# Design review: a minibinder for S-adenosylmethionine tRNA ribosyltransferase

Target, S-adenosylmethionine tRNA ribosyltransferase from Actinomycetes: MDDVDARLERAIGALLDDRRAGATICPSEAARAVDPQGWRGLVPAARAAAGRLAAAGRVEVTQRGEVVDVATARGPVRVRRRHGGPPAGGSSLGGP

Starting design, a 77-residue minibinder: PLVSEAEFARAERTLENMFEEYYQLAGGSGKISEEAFDEIMEDFIAFIREEYPPEEARELIARAREGFRRMARRYLQ

The two are predicted to dock like this:
């Protein structure tokens, strides 16, 4: 079973952990990291992955600077590491 | 220039990603309205202003608008 959802979560976490606190990414960056050629088909899954990380307290999903529920948001969203929370990539696939 | 080419490329890619996400969520056909275009640009500008000092943000926005204008010709037809 291809666990693309876990790969997207790890990509979000890795992208955010590589950046300063407060920096943001969009789900498409994670989708591109996982599948550069098929990333458009992964956009809904990447948004869902961001939502799971937000529910776990690892990230916030925003539009125009306001935290939103990615499941109901329309259009592009941004993902940022939650200030003072655990690292976004803390749920690793098994180490370095 | 105040912004490295790598940072410019990332900002331009972010704008492209935002534009393409809207286009694909709309079904990957048809045209993007001027209202949607303005909304996407406002979201991009807010993002850049959050991540960069004002001087760098202005340069990033200006350079990304030029690249986006070339793509917009394709989508606005």
């Amino acid at each position: 079973m291809d666990d693309v959802d876990a790969r997207l979560e790890r990509a979000i976490g890795a992208l955010l952990d590589d950046r300063r606190a407060g920096a943001t990414i969009c789900p498409s960056e994670a989708a591109r990291a996982v599948d550069p050629q098929g990333w458009r088909g992964l956009v809904p899954a990447a948004r869902a992955a961001a939502g799971r990380l937000a529910a776990a307290g690892r990230v916030e999903v925003t539009q125009r600077g306001e935290v939103v529920d990615v499941a109901t948001a329309r259009g592009p969203v941004r993902v940022r590491r939650r200030h003072g929370g655990p690292p976004a990539g803390g749920s690793s696939l098994g180490g370095p | 220039p105040l912004v490295s080419e790598a940072e410019f490329a990332r900002a331009e890619r972010t704008l492209e990603n935002m534009f393409e996400e809207y286009y694909q969520l709309a079904g990957g056909s048809g045209k993007i309205s001027e209202e949607a275009f303005d909304e996407i640009m406002e979201d991009f500008i807010a993002f850049i202003r959050e991540e960069y000092p004002p001087e760098e943000a202005r340069e990033l926005i200006a350079r990304a608008r030029e690249g986006f204008r070339r793509m917009a010709r394709r989508y606005l037809q």

The site is rich in arginine. Binder helix 1 lies against target Ser28, Arg32, Trp39, Arg40, Val43 and Pro76, while helix 2 reaches target Arg19, Ala23, Thr24, Arg64 and Arg78.

All structures, and all gains, losses or ties in binding, are computed rather than measured. Each step makes one substitution in the current lead, which is initially the starting design.

## 1. E51L

Of the current lead and the E51L variant, the lead is the better predicted binder, and it stays. Binder Glu51, on helix 2, forms a salt bridge with target Arg19 and rests against Ala23. Leucine cannot pair with a charge, which may explain the decline, but the variant cannot be placed reliably enough to read its contacts.

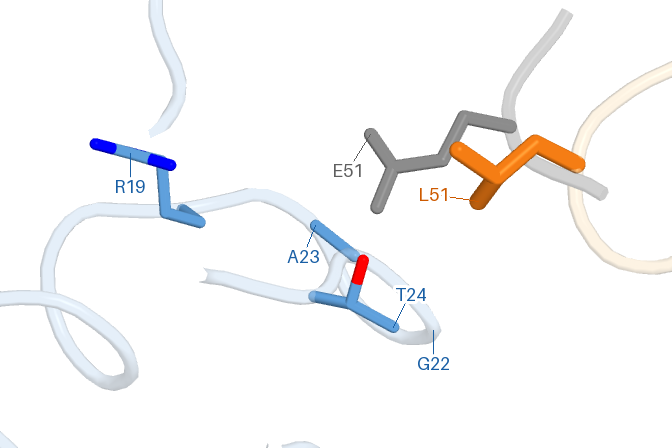
E51L, with the old side chain in gray, the new one in orange, and target Arg19, Gly22, Ala23 and Thr24 in blue. Here and below, any dashes link polar atoms that lie close in one sampled model; the discussion ignores those that don't recur across predictions.

## 2. E51D

After E51D, the binder is predicted to bind much as before, so Glu51 remains. The shorter aspartate keeps contact with target Ala23 and trades the Arg19 salt bridge for hydrogen bonds to the side chain and backbone of Thr24. Binder Glu39 also loses its salt bridge to target Arg64. The new bonds may offset these losses.

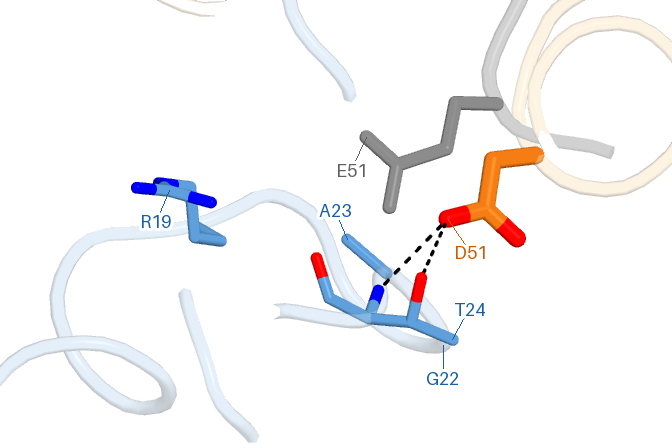
E51D beside target Arg19, Ala23 and Thr24.

## 3. R10M

Predicted affinity for R10M shows no real departure from the current lead, which stands. Binder Arg10, on helix 1, sits near the like charge of target Arg19, whereas neutral methionine only grazes that residue. Any repulsion between the two arginines apparently costs little.

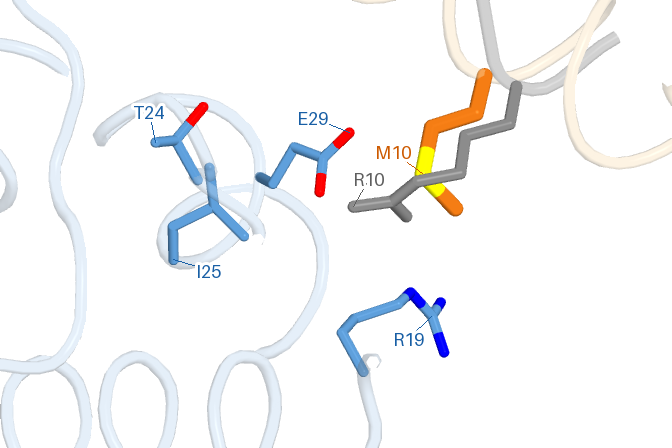
R10M with target Arg19, Thr24, Ile25 and Glu29.

## 4. M18L

Between the current lead and the M18L variant, the prediction favors neither, and Met18 stays. At this helix 1 position, both side chains lie against target Pro76, as suits two nonpolar residues of similar size. Elsewhere, polar contacts form with target Arg40 and one is lost at Arg78.

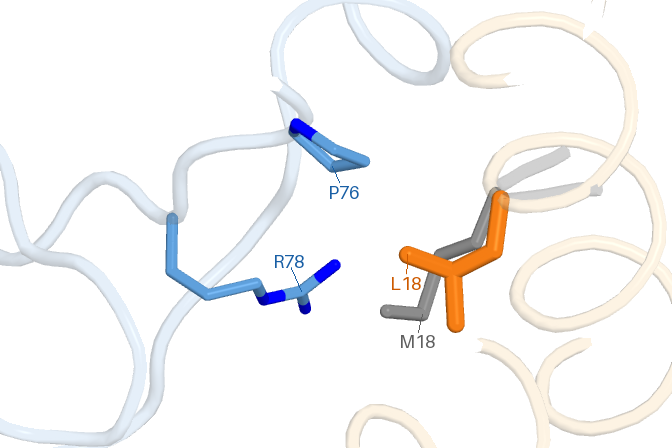
M18L beside target Pro76 and Arg78.

## 5. L25N

With L25N, binding is expected to hold steady, and the substitution is not kept. Binder Leu25, on helix 1, only brushes target Gly75. The asparagine amide hydrogen-bonds to target Arg47 and the backbone of Ala73, and binder Glu16 gains a salt bridge to target Arg40. Helix 2, however, loses polar contacts with target Arg64 and Arg78, possibly cancelling the gains.

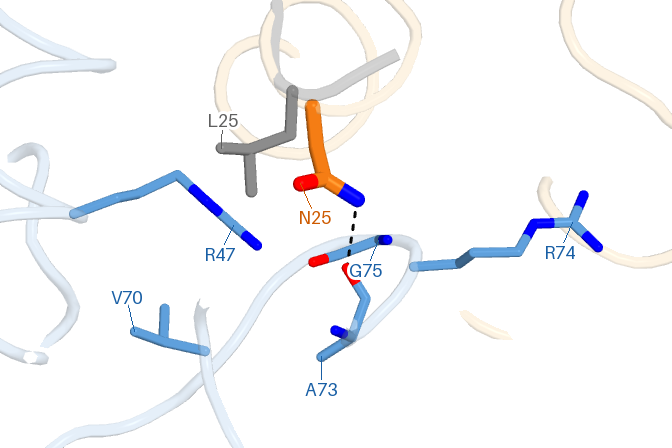
L25N, with the old binder overlaid on the new pose, near target Arg47, Ala73 and Gly75.

## 6. R13I

The computed affinity of R13I is about level with the current lead, so Arg13 remains. This helix 1 arginine makes only marginal contact with target Arg32, while isoleucine settles against it. Exchanging the positive charge for nonpolar contact brings no evident benefit in this background.

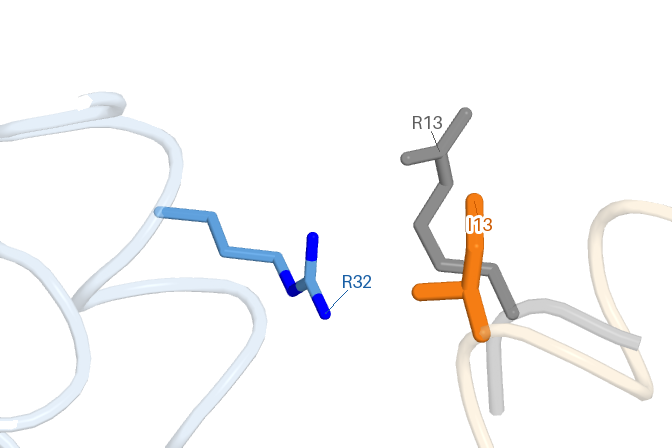
R13I beside target Arg32.

## 7. E21D

Comparing E21D with the current lead, neither is the better predicted binder, and Glu21 is retained. The glutamate, on helix 1, hydrogen-bonds to target Ser28 and touches Val43. The shorter aspartate keeps only the Val43 contact. A new backbone hydrogen bond from binder Asn17 to target Ser28, and a salt bridge from binder Glu16 to target Arg40, may compensate.

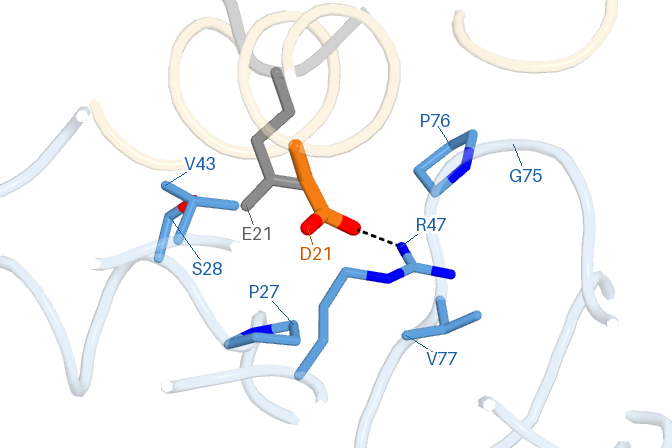
E21D among target Pro27, Ser28, Val43 and Arg47.

## 8. M18E

After M18E, modelled binding is about the same, and the current lead is unchanged. Glutamate lies against target Pro76 as methionine does, although helix 2 loses polar contacts with target Arg64 and Arg78. Since leucine also serves, the proline may need only a few side-chain carbons to lean on.

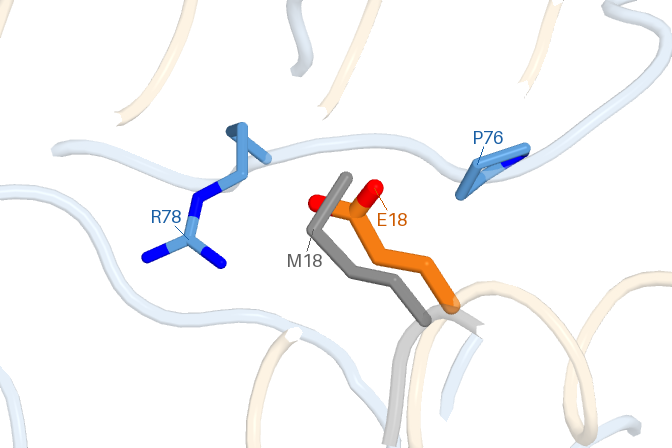
M18E beside target Pro76 and Arg78.

## 9. E50Q

For E50Q, predicted affinity roughly matches the current lead, which again stands. Binder Glu50, on helix 2, skims target Thr24 and Gly65, and glutamine makes equally faint contact with target Arg20 and Gly22. Neither polar side chain engages firmly, which may be why removing the charge matters little.

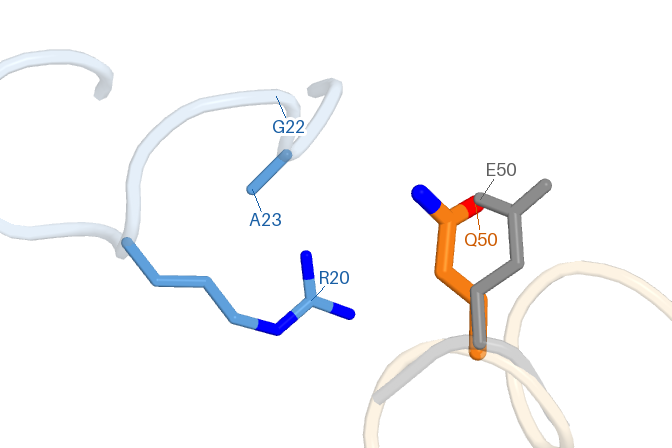
E50Q, with the old binder overlaid on the new pose, near target Arg20, Gly22 and Ala23.

## 10. E20V

Set against the E20V variant, the current lead is predicted to bind better, so Glu20 stays. This helix 1 glutamate lies along target Trp39 and Arg40 and forms a salt bridge with the arginine. Short, branched valine offers neither the reach nor the charge. That is a plausible cause, though the variant yields no dependable pose to confirm it.

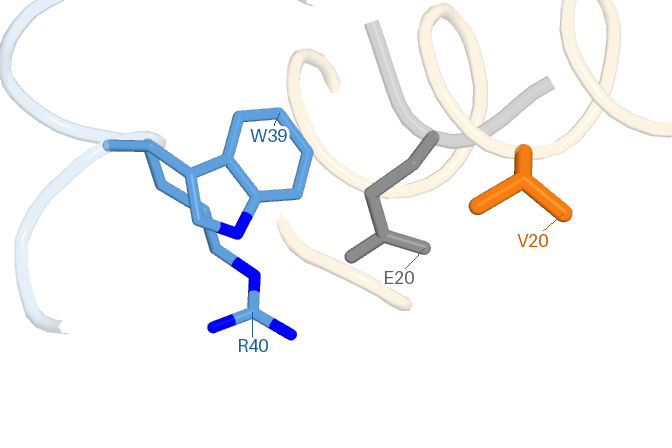
E20V beside target Trp39 and Arg40.

## 11. E50I

After E50I, the binder is predicted to bind far more tightly, and the variant becomes the current lead. Where glutamate hardly meets the target, isoleucine sits against target Arg64. Because glutamine also removes the charge without helping, the gain probably comes from nonpolar packing, perhaps along the arginine's aliphatic stem.

Other contacts change too. Binder Asn17 meets target Cys26, and binder Glu21 reaches target Arg47 and hydrogen-bonds to the Val77 backbone. Binder Asp43 loses its backbone hydrogen bond to target Arg78.

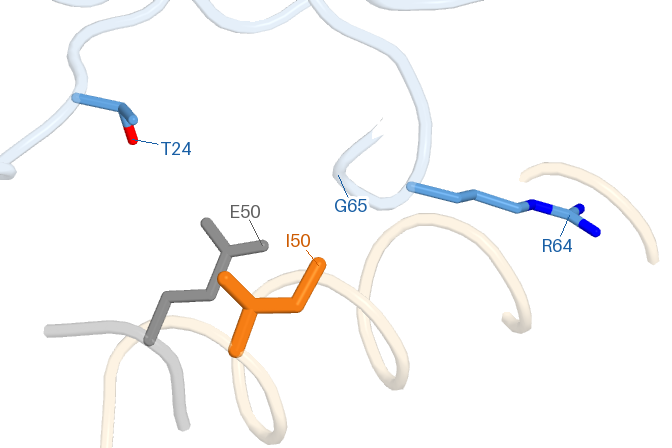
E50I with target Thr24, Arg64 and Gly65.

## 12. T14N

Predicted affinity for T14N falls far below the current lead, and Thr14 is kept. On helix 1, threonine only grazes target Arg78, and asparagine grazes Glu29 and Arg78. Farther away, binder Leu25 leaves target Pro44, and binder Glu39 loses its salt bridge and backbone hydrogen bond to target Arg64. The local contacts do not explain so large a drop; an indirect effect on how the helices sit is possible.

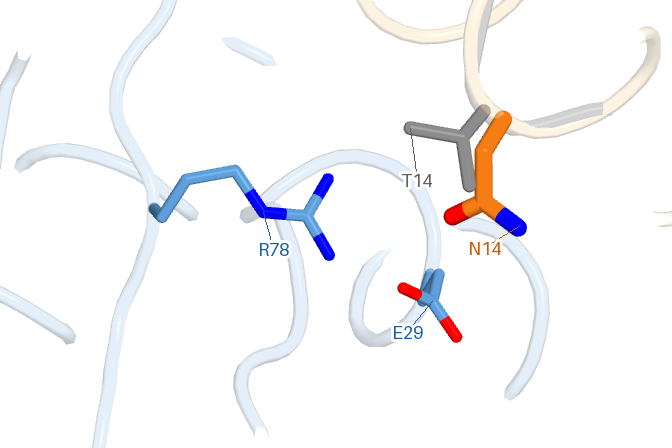
T14N near target Glu29 and Arg78.

## 13. D43E

Of the current lead and the D43E variant, the prediction prefers the lead, which is retained. Binder Asp43, on helix 2, now forms a salt bridge with target Arg64 and touches Pro76. Glutamate keeps both, adding contact with target Gln63 and a hydrogen bond to the Arg64 backbone. These contacts do not account for the decline, though the longer side chain may fit only with strain.

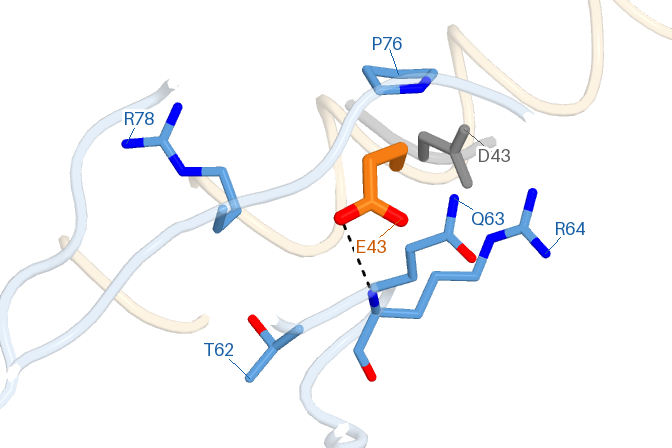
D43E among target Gln63, Arg64 and Pro76.

## 14. N17D

With N17D, the binder is expected to bind more tightly, and the substitution is carried forward alongside E50I. On helix 1, aspartate preserves asparagine's contacts with target Cys26 and Ser28 and turns the hydrogen bond to Arg32 into a salt bridge. A complementary charge in nearly the same shape is the likely benefit. Binder Arg13 now also lies close to the like charge of target Arg32.

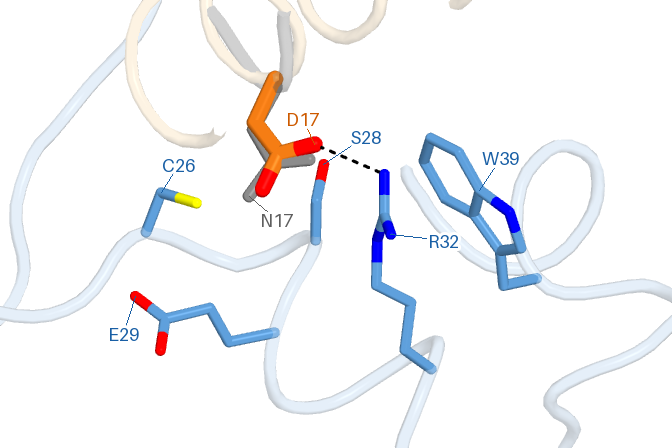
N17D with target Cys26, Ser28 and Arg32.

## 15. E51S

Computed affinity for E51S declines steeply from the current lead, so Glu51 stays. In this lead, the glutamate touches and hydrogen-bonds to target Thr24. Serine holds no stable contact and the pose shifts, with binder Glu39 losing its bonds to target Arg64 and binder Asp43 leaving target Pro76. Together with the leucine and aspartate results, this suggests that a carboxylate here helps anchor helix 2.

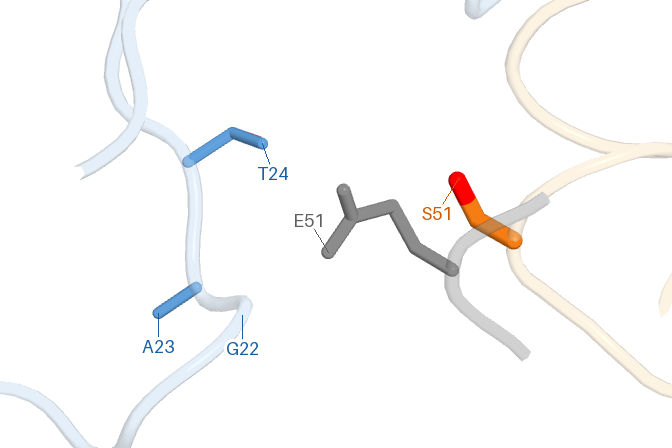
E51S beside target Gly22, Ala23 and Thr24.

## 16. R13Q

Between the current lead and the R13Q variant, the variant is the better predicted binder and takes the lead. Binder Arg13 presses against target Arg32, charge near like charge, whereas neutral glutamine only brushes it. Relief of repulsion is a reasonable inference. Isoleucine may have failed to help in step 6 because the charges come close only after N17D, but the two replacements are never compared in the same background.

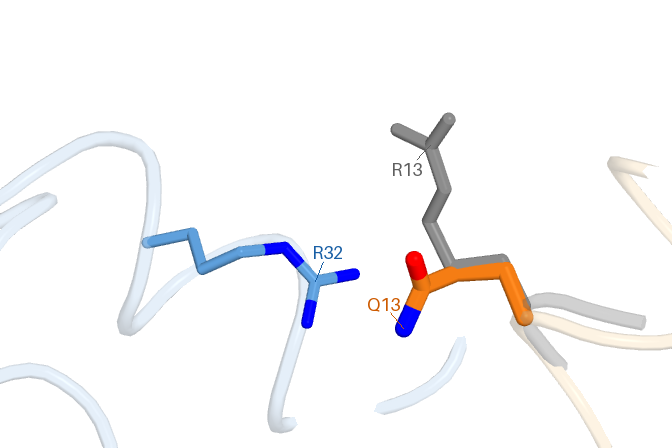
R13Q beside target Arg32.

## The final design

The best design overall carries E50I, N17D and R13Q, and is predicted to bind far better than the start, with a confidently modelled interface.

Final sequence: PLVSEAEFARAEQTLEDMFEEYYQLAGGSGKISEEAFDEIMEDFIAFIRIEYPPEEARELIARAREGFRRMARRYLQ

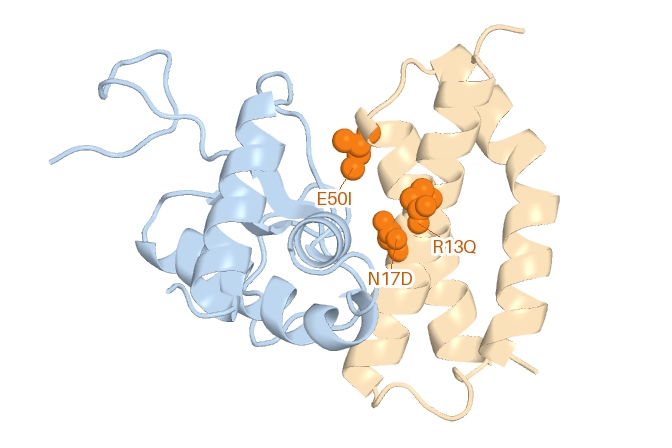
The whole final complex, with the target in pale blue, the binder in pale orange, and side chains that differ from the start as orange spheres.

## What this target wants

The predictions favor acidic side chains facing the target's arginines. On binder helix 1, Asp17, Glu20 and Glu21 pair with target Arg32, Arg40 and Arg47, respectively. On helix 2, Glu39 and Asp43 pair with target Arg64, and Glu51 hydrogen-bonds to target Thr24.

They also favor nonpolar packing beside those charges, above all binder Ile50 against target Arg64. Binder Met18 and Ile40 cover target Pro76, and binder Phe47 meets target Arg78. Binder positions 10, 18, 21 and 25 tolerate the substitutions tried, at least in the starting design.

In the binder, the predictions argue against giving up the carboxylate at 20 or 51, lengthening Asp43 to glutamate, or replacing Thr14 with asparagine. Once Asp17 is present, they favor neutral glutamine over arginine at position 13.